# Designing a minibinder against a GIY-YIG nuclease family protein

The target is a GIY-YIG nuclease family protein from Microbacterium.

Target sequence: MPYTYMLRCSDGTLYVGSTVDLDRRLAQHQAGEGAAYTKRRRPVELFWAGEFERIDEAFAWEKRLQGWSHAKREAFAAGGLDAVVGWSARQRRLDRAPVDDRDEREETG

Starting binder sequence: GKADRALADRIYDMLSAVMIALDTRPDSMEEYRRLMRRAQEALALTKRLKNGRARRRLRSFALALMGTIEDQAAELAQ

Here is the predicted structure of the unmutated complex.
């Protein structure tokens, strides 16, 4: 079964991935065999997972979540898609000075 | 039809295998070159699909995987 998932790392950050075997992939991450990012930030904990029928859907969501800021990922995990509708517009209204709340990328690791 | 769906399924299986291999975090440039060739082959096959929705989805999947291959390969080369 395809999954998109997020791991809470030891430094408080969220790692995003996708897999067809969530139990195996979690074991790899916990053993330091998952990714360079999580290897240095163990222990890791499953924070969120979404189940999909197709691998391409899970992978597409992985790429989308990886482009989001950590704050947006947290909001999504807590409140689903509704929590992130209009996210960028809301953050811009709250910012009257240059406070950055852009969707993040480069969390593939 | 049936032939178009079979082609779409073949492309999907090719790309799914690439995604699964990337999840293992290969540690050889030869493996990343192999995965790139496979993703490029799958991308070329999408042009033969008659179903536009399937073609667009599988093309997007292939292109995103090619980007991931490049990113992981660059990380390995450091």
């Amino acid at each position: 079964m395809p999954y998109t998932y997020m791991l809470r790392c030891s430094d408080g950050t969220l790692y995003v991935g996708s897999t067809v075997d969530l139990d195996r992939r979690l074991a790899q991450h916990q053993a330091g065999e998952g990714a360079a990012y999580t290897k240095r930030r163990r222990p890791v904990e499953l924070f969120w997972a979404g189940e999909f029928e197709r691998i391409d859907e899970a992978f597409a969501w992985e790429k989308r979540l990886q482009g989001w800021s950590h704050a947006k990922r947290e909001a999504f995990a807590a409140g689903g898609l509704d929590a992130v509708v209009g996210w960028s517009a809301r953050q811009r209204r709250l910012d009257r000075a240059p406070v950055d709340d852009r969707d993040e990328r480069e969390e593939t690791g | 039809g049936k032939a178009d769906r079979a082609l779409a399924d073949r492309i999907y299986d090719m790309l799914s295998a690439v995604m699964i291999a990337l999840d293992t975090r290969p540690d050889s440039m030869e493996e990343y070159r192999r995965l790139m060739r496979r993703a490029q082959e799958a991308l070329a096959l999408t042009k033969r699909l008659k179903n536009g929705r399937a073609r667009r989805r599988l093309r997007s999947f292939a292109l995103a995987l090619m980007g991931t291959i490049e990113d992981q390969a660059a990380e390995l080369a450091q």

All structures and changes in binding described here are computed by a predictive model, not measured in the lab.

1. What happens when the binder's Ala64, in helix 3, changes to Glu? Result: The mutant is predicted to bind about as well as the start, which remains the parent, the design that receives the next edit. Ala64 rests against target Phe59, and Glu keeps that contact while also reaching target Lys63. No salt bridge appears despite the opposite charges, and the extra reach seems to add little.

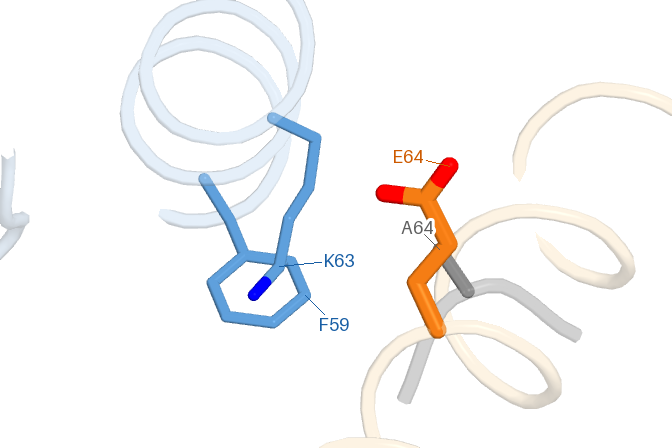
Binder Ala64 to Glu beside target Phe59 and Lys63, with the old side chain in gray, the new one in orange and target residues in blue. Dashes in these pictures mark polar contacts in a single prediction; only those that persist from model to model count as bonds in the text.

2. How does the binder fare with Thr24 to Asn, at the end of helix 1? Result: It is predicted to bind better, and this mutant becomes the parent. Thr24 has no consistent partner on the target, whereas Asn forms a hydrogen bond with target Arg24. Its amide extends farther than the threonine hydroxyl, which may bring the arginine within reach.

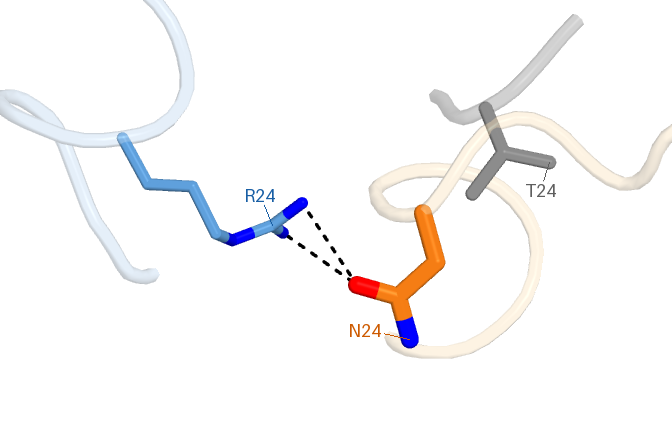
Binder Thr24 to Asn, with target Arg24.

3. What does Leu65 to Gln do in the binder's helix 3? Result: The modelled interaction gets much weaker. Leu65 lies against target Phe59, and with Gln the model cannot place the binder reliably. The two side chains are similar in size, so the likely problem is a polar amide where the aromatic ring favors a hydrocarbon neighbor.

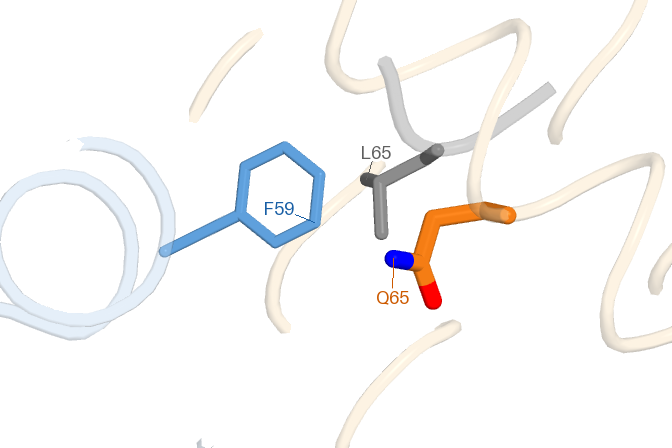
Binder Leu65 to Gln, with target Phe59.

4. What follows from changing Ile20 to Ser in the binder's helix 1? Result: The mutant is far less likely to bind, by the model. Ile20 makes a hydrophobic contact with Val20 in a target loop, while the Ser mutant has no dependable docked position. Serine is probably too small and polar to cover that patch.

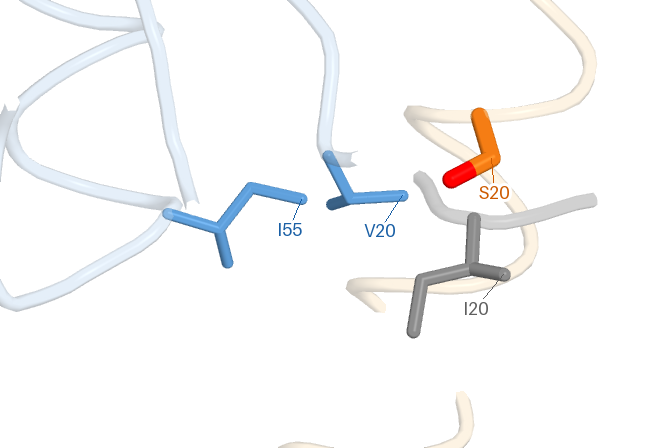
Binder Ile20 to Ser, with target Val20 and Ile55.

5. How does Ile20 to Tyr compare with the parent? Result: It is inferior by the score. Tyr touches target Val20 and Ile55, but the neighboring binder residue Met19 loses its contact with target Thr19. The ring may disturb the fit next door, so an edit is worth judging by its neighbors' contacts as well as its own.

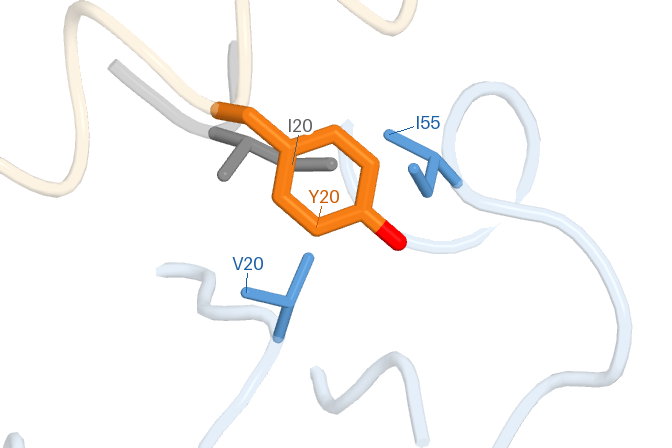
Binder Ile20 to Tyr, with target Val20 and Ile55.

6. What is the effect of Phe61 to Arg in the binder's helix 3? Result: The mutant is predicted to bind far worse. Phe61 sits against target Asp56 and Phe59, and with Arg no trustworthy complex emerges. A positive charge might look suited to the nearby aspartate, but it apparently cannot replace the packing of the ring.

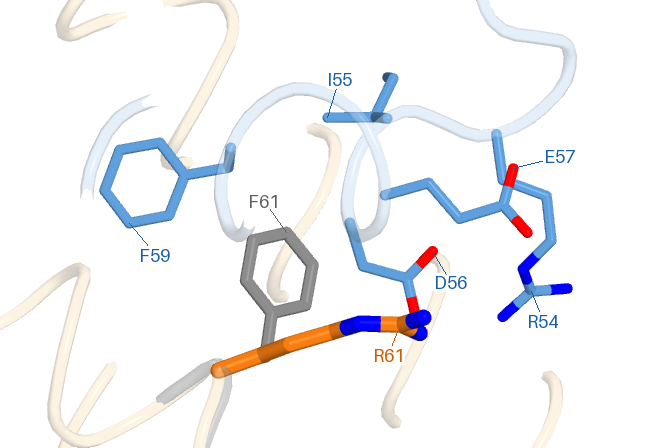
Binder Phe61 to Arg, overlaid on the parent's pose, with target Arg54, Ile55, Asp56, Glu57 and Phe59.

7. Does Tyr12 to Thr, in the binder's helix 1, help or hurt? Result: The modelled interaction becomes far weaker. Tyr12 lies against target Arg54 and Asp56 and hydrogen bonds to the backbone of target Ile55. With Thr, the binder's placement is uncertain. Threonine also carries a hydroxyl, but it is presumably too short to reach the same backbone or cover the same surface.

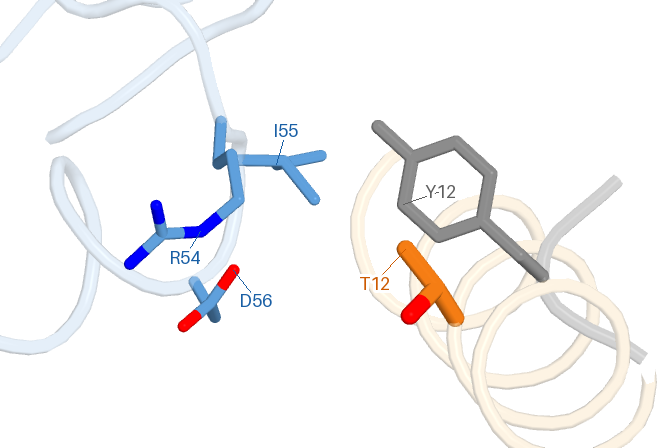
Binder Tyr12 to Thr, with target Arg54, Ile55 and Asp56.

8. What about Ile20 to Arg in the binder's helix 1? Result: The mutant is predicted to bind worse. Like Ile, Arg contacts target Val20, perhaps through the hydrocarbon part of its side chain. It gains no salt bridge, and a flexible, charged residue probably suits this nonpolar spot less well than compact isoleucine.

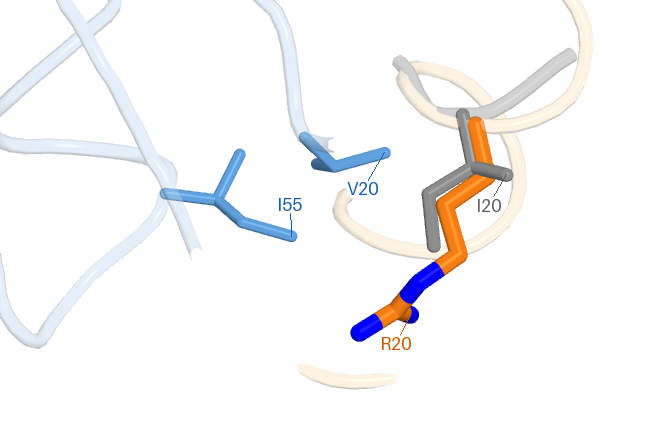
Binder Ile20 to Arg, with target Val20 and Ile55.

9. How does the binder respond to Ala64 to Gly in helix 3? Result: The mutant is superior by the score, so Gly64 joins Asn24 in the parent. Where Ala presses on target Phe59, Gly only grazes Phe59 and Lys63, and binder Arg57 stops packing against target Arg54. Removing the methyl group may let the helix settle more comfortably, though the contacts alone do not explain the gain.

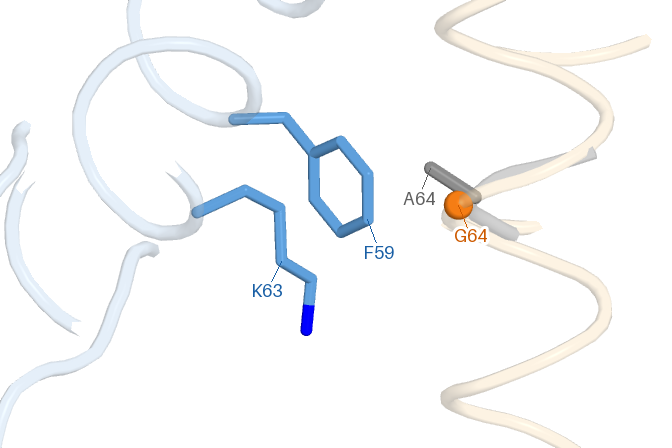
Binder Ala64 to Gly, with target Phe59 and Lys63.

10. What comes of Met19 to Phe in the binder's helix 1? Result: The modelled interaction gets much stronger, and Phe19 is carried forward in the new parent. Met19 touches target Ser18, Thr19, Ile55 and Phe59. Phe keeps all of these and adds target Val20. A broad, rigid ring probably fills this space between the target's strand and helix more fully than flexible methionine.

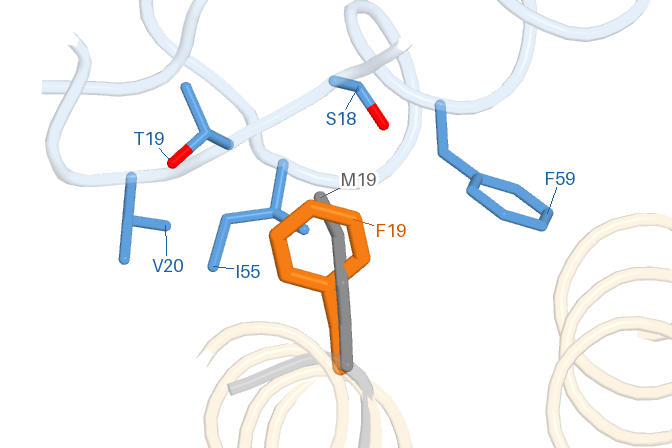
Binder Met19 to Phe, with target Ser18, Thr19, Val20, Ile55 and Phe59.

11. Where does Gly64 to Trp, in helix 3, leave the binder? Result: It is predicted to bind far worse. Gly64 only brushes target Phe59 in the parent, while Trp lies against both Phe59 and target Glu62. Meanwhile, binder Phe19 and Leu65 both lose contact with Phe59. The bulky indole seems to act as a wedge, displacing more useful partners of that ring.

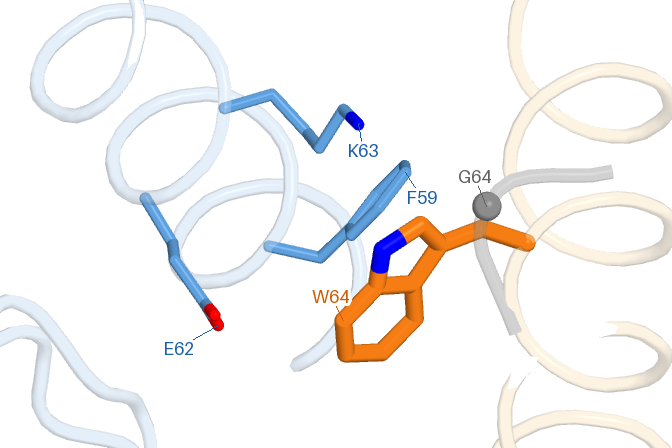
Binder Gly64 to Trp, with target Phe59, Glu62 and Lys63.

12. What happens with Glu70 to Val in the binder's helix 3? Result: By the model, the mutant is much less likely to bind. Neither side chain has a lasting contact with the target, and binder Asp23 even gains a backbone hydrogen bond to target Arg24, so the contacts do not explain the loss. One possibility is that valine, a poorer helix former, unsettles the binder itself.

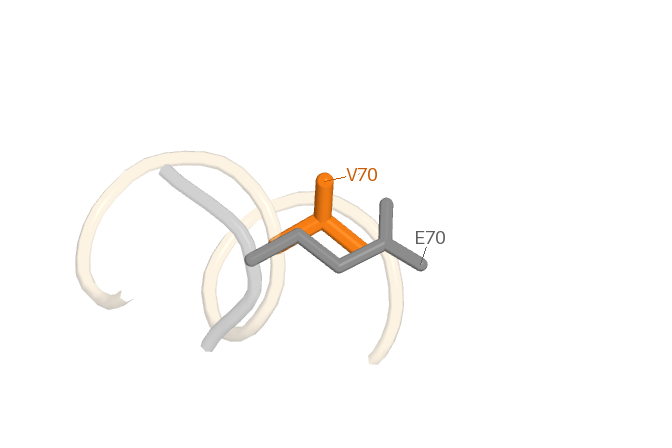
Binder Glu70 to Val, with no target residue close enough to be drawn.

13. How does Gly52 to Pro, early in the binder's helix 3, turn out? Result: Predicted binding is essentially unchanged, and the parent keeps Gly52. Neither residue engages the target steadily, although binder Arg57 loses its salt bridge with target Glu57. Proline is often tolerated near the beginning of a helix, which may be why it does no evident harm here.

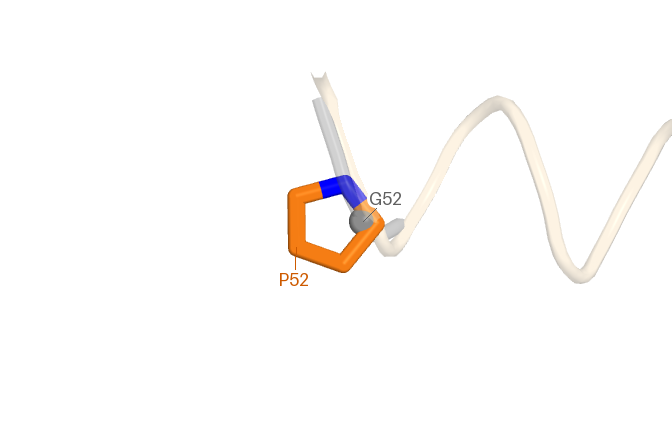
Binder Gly52 to Pro, with no target residue near enough to show.

14. What does Phe19 to Arg do in the binder's helix 1? Result: The mutant is far inferior by the score. Phe19 spans target Ser18, Thr19, Val20, Ile55 and Phe59, whereas with Arg the model finds no convincing way to dock the binder. Burying a charge among these largely nonpolar neighbors is likely to be costly.

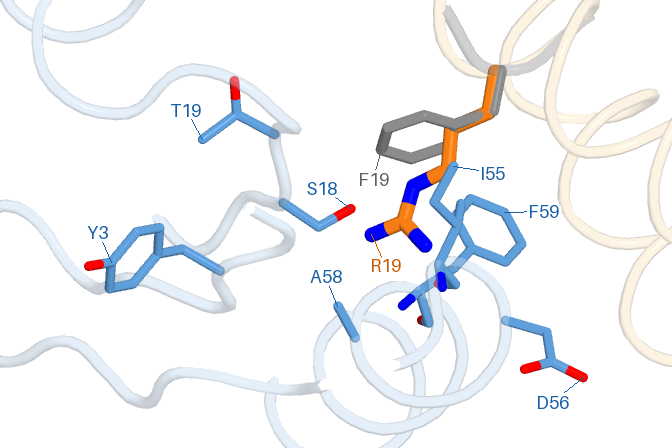
Binder Phe19 to Arg, overlaid on the parent's pose, with target Tyr3, Ser18, Thr19, Ile55, Asp56, Ala58 and Phe59.

15. And how does Phe19 to Val fare? Result: It is predicted to bind much worse than the parent. Of the target residues that Phe touches, Val reaches only Ile55. Hydrophobic character alone appears insufficient here, since the side chain also has to be large enough to span the site.

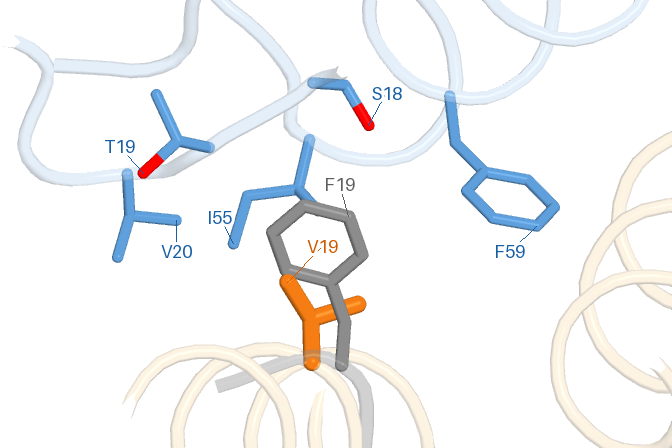
Binder Phe19 to Val, with target Ser18, Thr19, Val20, Ile55 and Phe59.

16. What is the outcome of Phe61 to Ile in the binder's helix 3? Result: The modelled interaction weakens sharply. Ile keeps the contacts with target Asp56 and Phe59 but misses Ile55. Binder Arg57 also loses its salt bridge with target Glu57 and moves away from the like charge of target Arg54, while binder Glu75 picks up a contact with target Ala35. Taken with the Arg mutant at this position, this suggests that the flat aromatic ring matters for seating the helix.

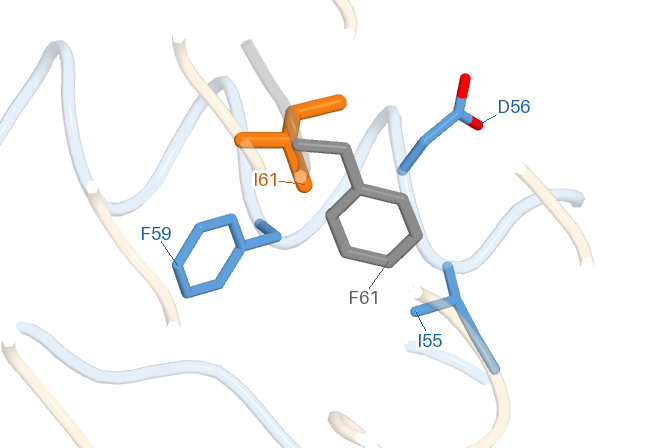
Binder Phe61 to Ile, with target Ile55, Asp56 and Phe59.

17. What follows from Arg53 to Val in the binder's helix 3? Result: The mutant is about level with the parent by the score, and the edit is not kept. Neither Arg nor Val holds a persistent contact with the target, which fits a position that contributes little to the interface.

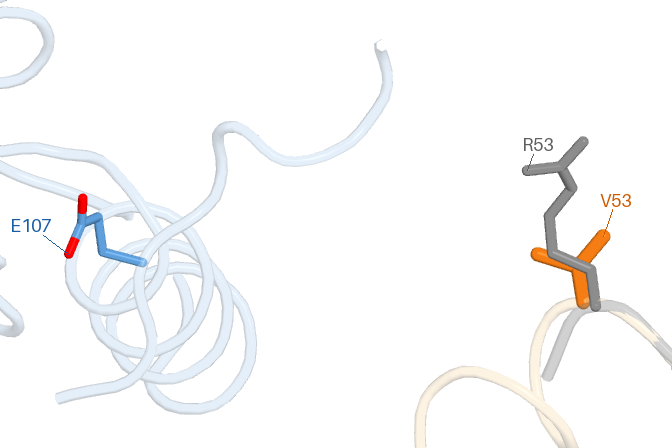
Binder Arg53 to Val, with target Glu107.

18. How does Arg25 to Asn, in the loop after helix 1, affect the binder? Result: It is predicted to bind about equally well, so the parent stays. Binder Arg25 hydrogen bonds to the backbone of target Gly34 but sits near the positive charge of the target's own Arg25. Asn removes that pairing of like charges and bonds to the backbone of target Glu33 instead. The repulsion may be mild, and either backbone bond seems to serve.

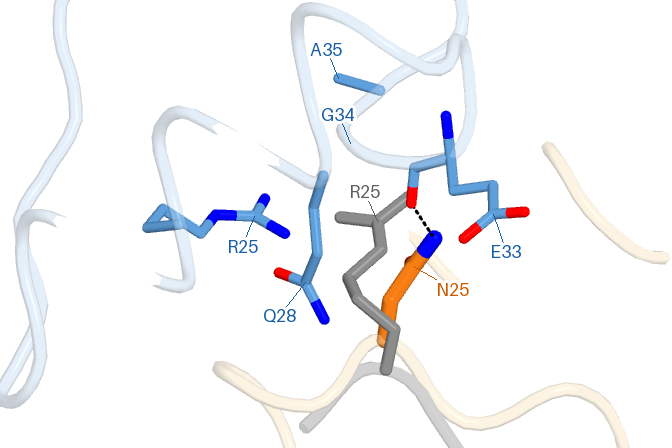
Binder Arg25 to Asn, with target Arg25, Gln28, Glu33, Gly34 and Ala35.

The best design overall is mutant 10, which combines Thr24 to Asn, Ala64 to Gly and Met19 to Phe. It is predicted to bind far better than the start, and the model is confident of its interface.

Final binder sequence: GKADRALADRIYDMLSAVFIALDNRPDSMEEYRRLMRRAQEALALTKRLKNGRARRRLRSFALGLMGTIEDQAAELAQ

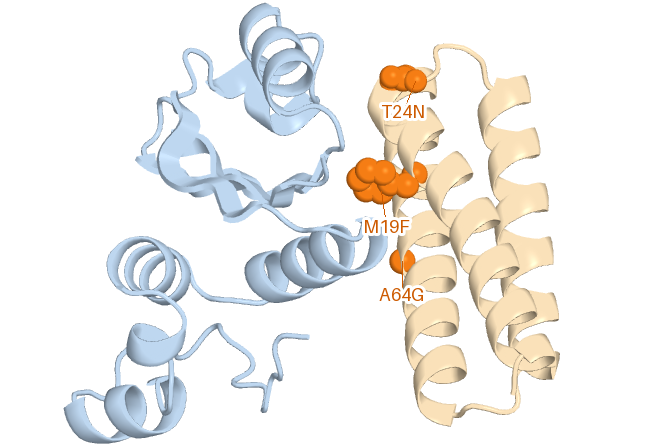
The whole final complex, with the target in pale blue, the binder in pale orange and the side chains that differ from the start as orange spheres.

For this target, the predictions favor a binder that closely covers the nonpolar surface of target Val20, Ile55 and Phe59. On the binder's helix 1, that means a large aromatic Phe19 and a branched, hydrophobic Ile20, with Tyr12 providing both a ring and a hydrogen bond to the target backbone. On helix 3, it means aromatic Phe61 and nonpolar Leu65, with Gly preferred between them at position 64.

Polar contacts surround this core. Binder Asn24 is favored over Thr and hydrogen bonds to target Arg24. In the final model, binder Asp23 also forms a salt bridge with target Arg25, and binder Arg57 pairs with target Asp56 and Glu57, though no mutant tests either binder residue directly. Binder positions 25, 52 and 53 tolerate the edits tried.

The predictions disfavor putting polar or charged side chains at binder positions 19, 20, 61 and 65, replacing the rings at 12, 19 and 61 with smaller residues, and adding bulky rings at 20 or 64. They also favor Glu over Val at position 70, a reminder that a residue can matter without touching the target.